The starting design was a 75-residue minibinder with three helices, modelled against a C4-type zinc ribbon domain-containing protein from Gemmatimonadota.

Target sequence, possibly one domain of the protein: MHPQLALLLELQDLRTQYRELETEPRAEEVEEEHFNIDISQAKEDLAEKIADLEEALEPPVRRRYRRVAKSMNRVVAPVINGVCYGCFVSIPTAAARDQDPNEELQSCENCGRFIYILR

Starting binder: NDEEYIVDKLFASGQILVPAEGNQEYIDIARKWLKEAEEVLPKTGSKDYLIYLLQILRLRSEADRYEEIVKERNQ

In silico complex, binder last:
């Protein structure tokens, strides 16, 4: 997997988690009581890690990340059987016959999201 | 590396759940990967333990929601 794609995937997942702790705390409060999770500590850990990941993005990747994140609800979309599940359009992807297709940092030609290829 | 294993399972689970509405196979795959991550998590000693646990629980809740939808459509 391309190192910048791994950062983008983690960054997207952590920001989703942070947002859910901010907007729907009731479900997470049940998890805190049942699994002894300190939600306040988890939010601090998320914020710190999100900041670190954003700093680790290469400047061109970070600029695209921020542009896509501003206009779309998902920055990285899965591609399954050639279909981008961010915009639901069939797209060409790089041939990956002799390598992991996620070794290259790719974007959907239709919507501009970064892509994660599932086979 | 146990932490890398968890992160890889969380990435794959999060992505396969995107198209999982109406697809029990994708739901089952996600559940399997999340269970594998949960089994490894206590062994990591990671400073990010709480983050990984919350991600596992969030994705499991998402899989539960999609499975409920599949069951309603198949009645």
């Amino acid at each position: 997997m391309h190192p910048q794609l791994a950062l983008l995937l983690e960054l997207q997942d952590l920001r989703t988690q942070y947002r859910e702790l901010e907007t729907e705390p009731r479900a997470e409060e049940v998890e805190e009581e049942h699994f002894n999770i300190d939600i306040s500590q988890a939010k601090e850990d998320l914020a710190e890690k999100i900041a670190d990941l954003e700093e680790a993005l290469e400047p061109p990747v970070r600029r695209r990340y921020r542009r896509v994140a501003k206009s779309m609800n998902r920055v990285v979309a899965p591609v399954i059987n050639g279909v981008c599940y961010g915009c639901f359009v069939s797209i060409p992807t790089a041939a990956a016959r002799d390598q992991d297709p996620n070794e290259e940092l790719q974007s959907c030609e239709n919507c501009g999201r970064f892509i994660y290829i599932l086979r | 590396n146990d932490e890398e294993y968890i992160v890889d399972k969380l990435f794959a689970s999060g992505q396969i759940l995107v198209p999982a509405e109406g697809n029990q196979e994708y739901i089952d795959i996600a559940r399997k990967w999340l269970k594998e991550a949960e089994e490894v998590l206590p062994k990591t000693g990671s400073k990010d333990y709480l983050i990984y646990l919350l991600q596992i629980l969030r994705l499991r809740s998402e899989a539960d929601r999609y499975e409920e939808i599949v069951k309603e459509r198949n009645q």

The binder's first helix laid F11 against the target's N-terminal end, while binder Q15, V18, P19 and Y26 covered the strands and loops around target P78 and I80. Its third helix ran along target F35, I37 and the helical surface around Q17, and binder D48 formed a salt bridge with target K49. All structures and binding changes here were computed, and none was measured at the bench.

## Variant 1: Q15I/L54H

With Q15I/L54H, computed binding fell sharply. In the parent sequence, Q15 on the first helix had touched target L9, P78 and Y116, and L54 on the third had met target Q17 and I37. The variant could not be placed reliably, so no new contacts explained the loss, and neither replacement could be singled out.

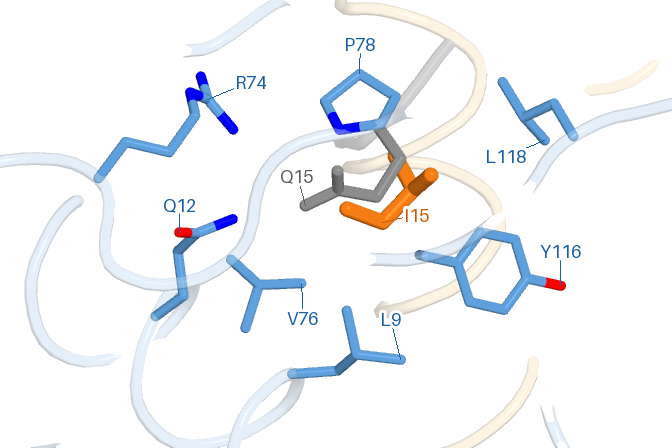
Q15I near target L9, P78 and Y116, with the old side chain in gray, the new one in orange and target residues in blue. Each close-up shows one of several predicted models, with close polar atoms joined by dashes; only those that persist from model to model count as bonds in the text.

## Variant 2: L57N

L57N was predicted to bind more weakly. The third-helix leucine had rested against target F35, whereas asparagine hydrogen-bonded to target E31. Binder L50, I51 and L53 also lost contacts. The new polar bond apparently did not repay the loss of a hydrophobic partner for the aromatic ring.

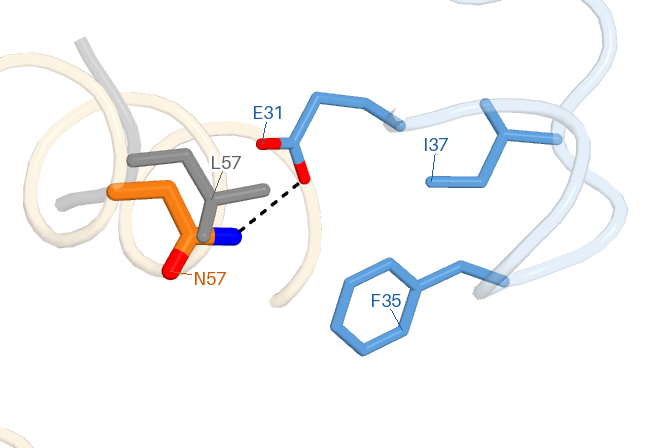
L57N beside target E31, F35 and I37.

## Variant 3: L10I/Q15D

Computed binding went far down with L10I/Q15D. Binder L10 had only grazed target D13, and isoleucine made no lasting contact. Aspartate at 15 kept target Y116 and formed a salt bridge with R74, but gave up L9 and P78. Binder F11 also shifted toward target D13 and L14. Lost nonpolar contact may have outweighed the salt bridge, though either replacement could have contributed.

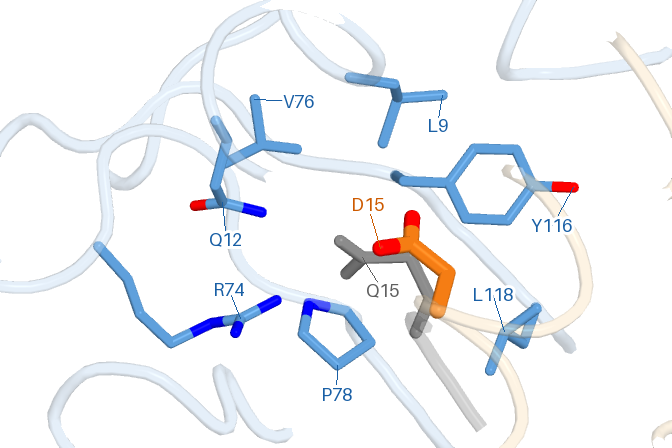
Q15D among target L9, R74, P78 and Y116.

## Variant 4: Q15R

On its own, Q15R lowered computed binding. Arginine still reached target Y116 but left L9 and P78, and binder F11 and V18 lost contacts too. This suggested that neutral glutamine suited the partly hydrophobic patch better than a long, charged side chain.

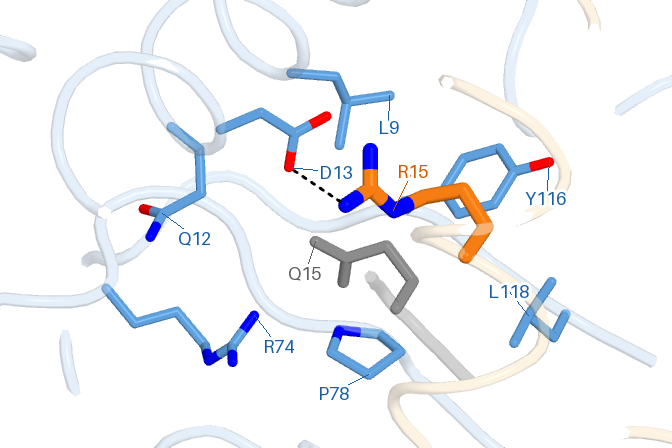
Q15R with target L9, R74, P78 and Y116.

## Variant 5: R58K

The R58K variant was predicted to bind more weakly. From the third helix, arginine had lain along target T16, Q17 and E20 and hydrogen-bonded to Q17. Lysine kept only E20, and binder L54 and Q55 lost packing nearby. Since both side chains are positive, arginine's broad, hydrogen-bonding guanidinium group probably supplied something that charge alone could not.

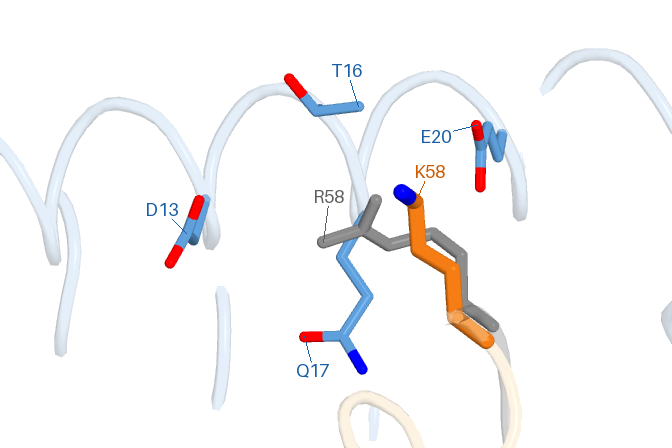
R58K facing target D13, T16, Q17 and E20.

## Variant 6: Q15Y/I51W

Q15Y/I51W brought a large drop in computed binding. Binder I51, on the third helix, had sat against target D45, L46 and K49, while Q15 occupied the patch by target P78. No dependable bound arrangement emerged. The aromatic rings may have crowded either site, but that remained a guess.

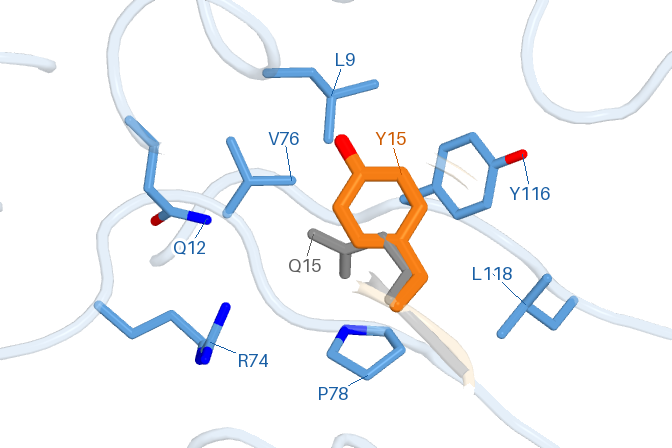
Q15Y overlaid on the parent's pose, near target L9, P78 and Y116.

## Variant 7: T44S

T44S was predicted to bind more tightly. Neither threonine nor serine at this second-helix position made sustained contact with the target, so the contacts did not explain why removing a methyl group helped. T44S became part of the parent sequence.

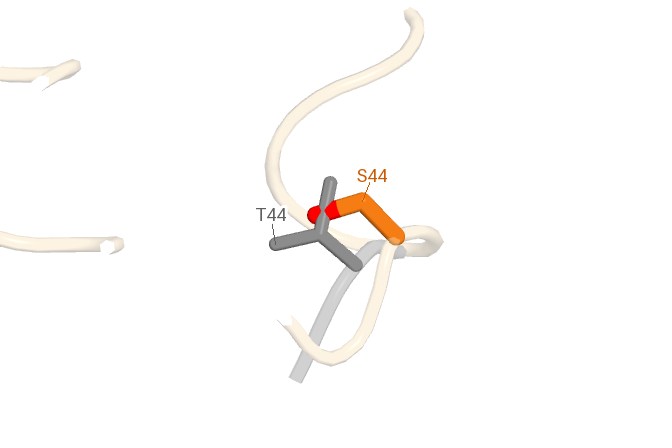
T44S, with no target residue close enough to draw.

## Variant 8: I51Y/R58T

Computed binding dropped steeply for I51Y/R58T, and the variant's position on the target was uncertain. The pair replaced both the isoleucine beside target L46 and the arginine bonded to target Q17. Threonine's short reach was a plausible liability given R58K, but its effect could not be separated from the tyrosine's.

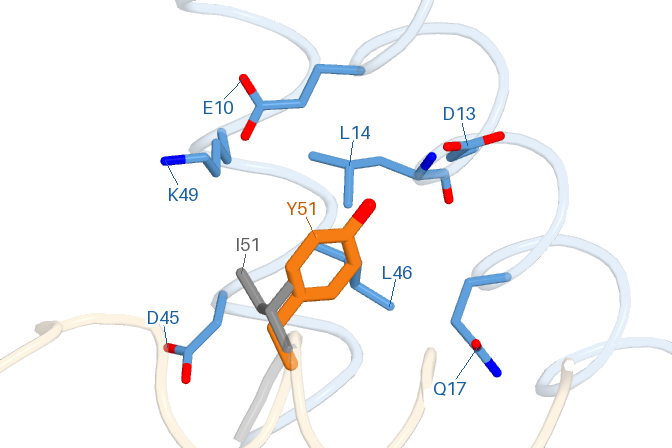
I51Y overlaid on the parent's pose, near target L14, D45, L46 and K49.

## Variant 9: Y26S

Y26S was predicted to bind much more weakly. The second-helix tyrosine had leaned on target I80, and serine found no steady partner. The first helix lost contacts with target A6, L9 and L118, while the third gained others with F35 and E28. The large ring may therefore have helped set the binder's orientation as well as covering a hydrophobic residue.

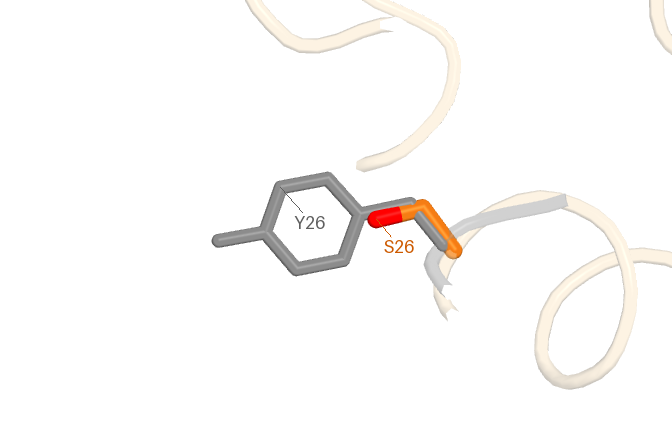
Y26S with the old binder overlaid on the new pose and no target residue close enough to draw.

## Variant 10: V18L

V18L sent computed binding far down. Valine on the first helix had touched target P78, and leucine reached R74 as well. Contacts shifted elsewhere, however: binder F11 left target A6 and E10 for Y116, and binder I16 lost target L118. Leucine's different shape may have unsettled the surrounding fit despite the local gain.

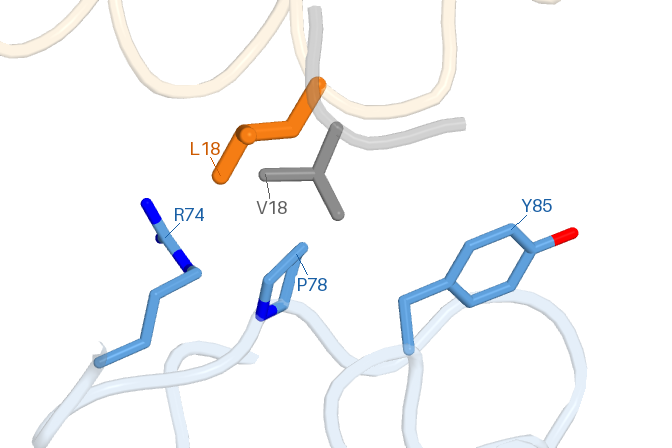
V18L beside target R74, P78 and Y85.

## Variant 11: V18A

With V18A, predicted binding was much weaker. Alanine kept the contact with target P78, and binder Q15 gained a hydrogen bond to target R74, but binder Q55 lost its backbone hydrogen bond to target Q17. A lone methyl group perhaps covered the proline less well than valine, although the contacts did not clearly account for so large a loss.

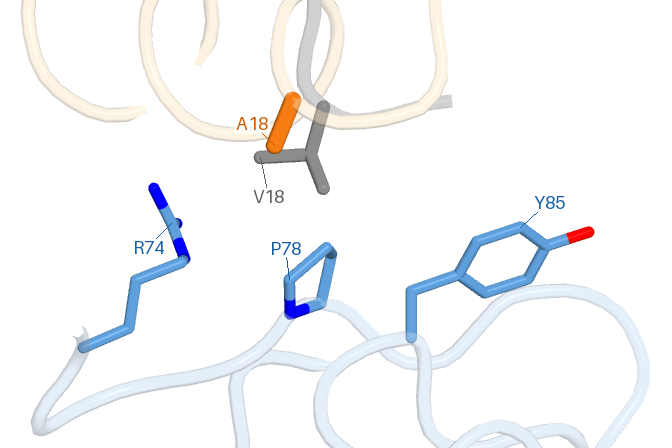
V18A next to target R74, P78 and Y85.

## Variant 12: P19E/I51F

P19E/I51F greatly reduced computed binding. Binder P19, in the loop after the first helix, had nestled against target I80 and Y85. Glutamate put a flexible, charged chain in place of that rigid ring, while phenylalanine added bulk where isoleucine had met target L46. Without a trustworthy model of the complex, the cause stayed unresolved.

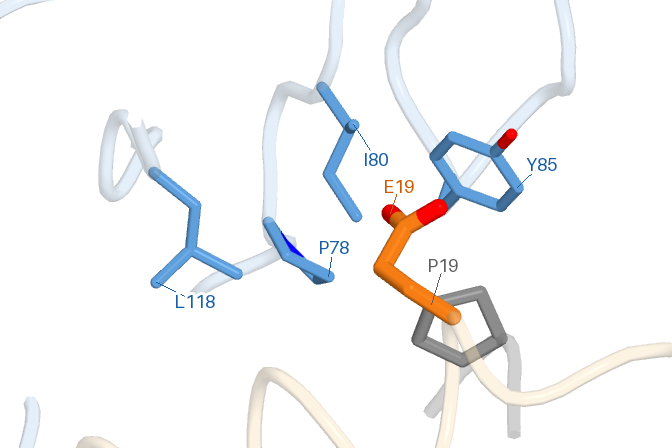
P19E overlaid on the parent's pose, near target P78, I80, Y85 and L118.

## Variant 13: F11A

Computed binding went up with F11A. Phenylalanine had spread across target M1, A6, L9 and E10. Alanine touched only L9, and binder V7, a helical turn away, now met target E10. Removing the ring may have let the first helix settle more comfortably, a reminder that a residue with many neighbors is not necessarily helping. F11A joined T44S in the parent sequence.

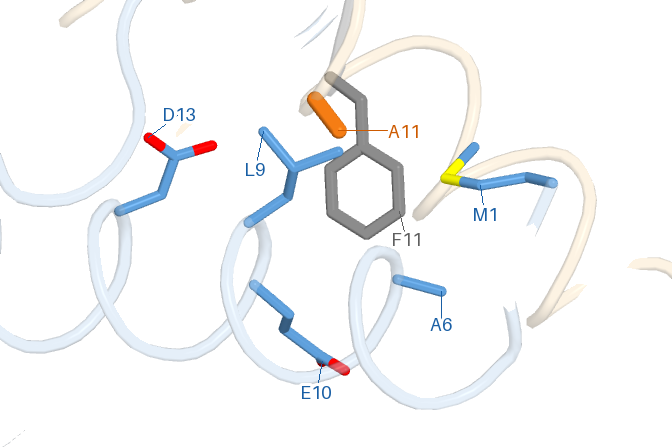
F11A against target M1, A6, L9 and E10.

## Variant 14: E3D/V7Y

The first-helix pair E3D/V7Y was predicted to bind more weakly. Binder E3 had just brushed target K49, and the shorter aspartate held no contact. Where valine had met only target E10, tyrosine touched A6, L9 and E10 and hydrogen-bonded to the target backbone. Those gains did not explain the decline, which could have come from either replacement.

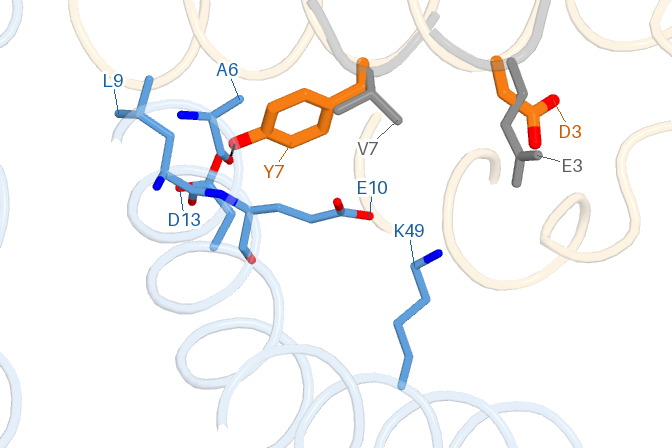
V7Y and E3D with target A6, L9, E10 and K49.

## Variant 15: Q15W/P19V

Q15W/P19V cut computed binding heavily. In this parent, Q15 had hydrogen-bonded to the backbone of target V76 alongside its usual packing, and P19 had rested on target I80 and Y85. The variant had no reliable placement. Tryptophan's bulk, the loss of proline's rigidity, or both could have disturbed this end of the interface.

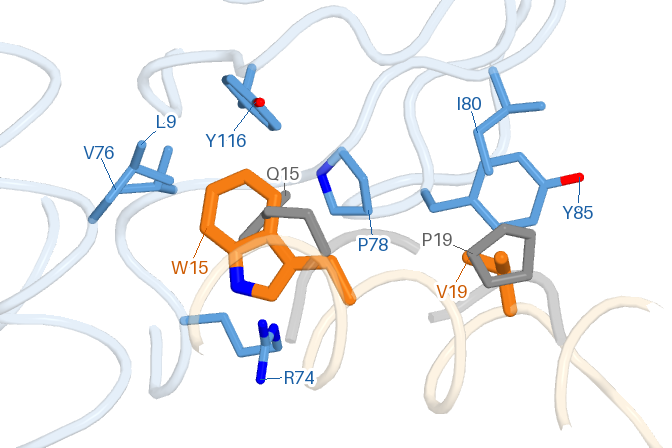
Q15W and P19V near target V76, P78, I80, Y85 and Y116.

## Variant 16: V18W

V18W left computed binding about the same. Tryptophan kept valine's contacts with target R74 and P78, extended to A77, Y85 and G86, and hydrogen-bonded to the Y85 backbone. Size alone thus could not explain leucine's poor result. Tryptophan's added interactions may have offset the cost of accommodating it. The parent sequence kept valine.

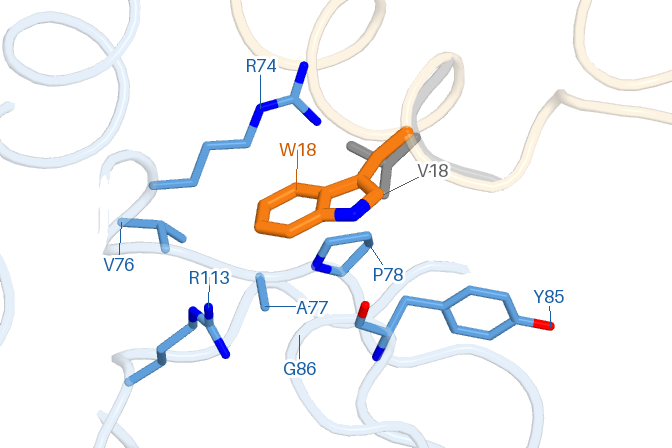
V18W among target R74, A77, P78, Y85 and G86.

## Variant 17: G14S/E72R

G14S/E72R was predicted to bind more tightly. Glycine on the first helix had scarcely reached target R74, whereas serine hydrogen-bonded to target D13. Binder I51 also gained contact with target L14. Position 72, on the third helix, had no regular target partner before or after. The serine bond offered the most visible explanation, but the charge reversal could also have mattered. Both replacements were kept.

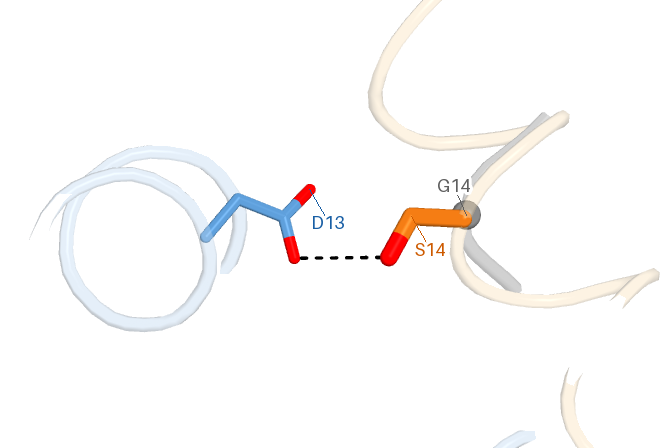
G14S beside target D13.

## What the target wants from a binder

The best design carried F11A/G14S/T44S/E72R. It had a confidently modelled interface and was predicted to bind far more tightly than the start.

Final binder: NDEEYIVDKLAASSQILVPAEGNQEYIDIARKWLKEAEEVLPKSGSKDYLIYLLQILRLRSEADRYEEIVKRRNQ

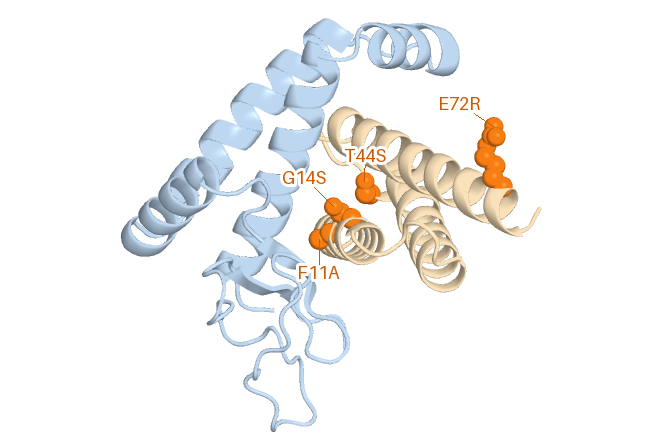
The whole final complex, with the target in pale blue, the binder in pale orange and the side chains of F11A/G14S/T44S/E72R as orange spheres.

Along the target's first helix, the predictions favored small binder residues: alanine at 11 against target L9, and serine at 14 bonded to target D13, though serine was tested only together with E72R. Over the target's strands and loops, they favored neutral glutamine at 15, valine at 18 against target P78, and tyrosine at 26 against target I80. Tryptophan was tolerated at 18. Binder P19 remained on target I80 and Y85, but was only ever replaced in pairs.

On the binder's third helix, the predictions favored hydrophobic leucine at 57 against target F35, and arginine at 58 for its hydrogen bond to target Q17. Binder L50, L53 and L54 gathered around target I37, binder I51 met target L14 and L46, and binder D48 kept its salt bridge to target K49, although none of these was tested alone.

The replacements to avoid, by these predictions, were arginine at 15, leucine or alanine at 18, serine at 26, asparagine at 57 and lysine at 58. Every pair that altered position 15 or put an aromatic ring at 51 also fared badly. New hydrogen bonds or extra contacts did not reliably raise computed binding, particularly when existing packing was lost along the way.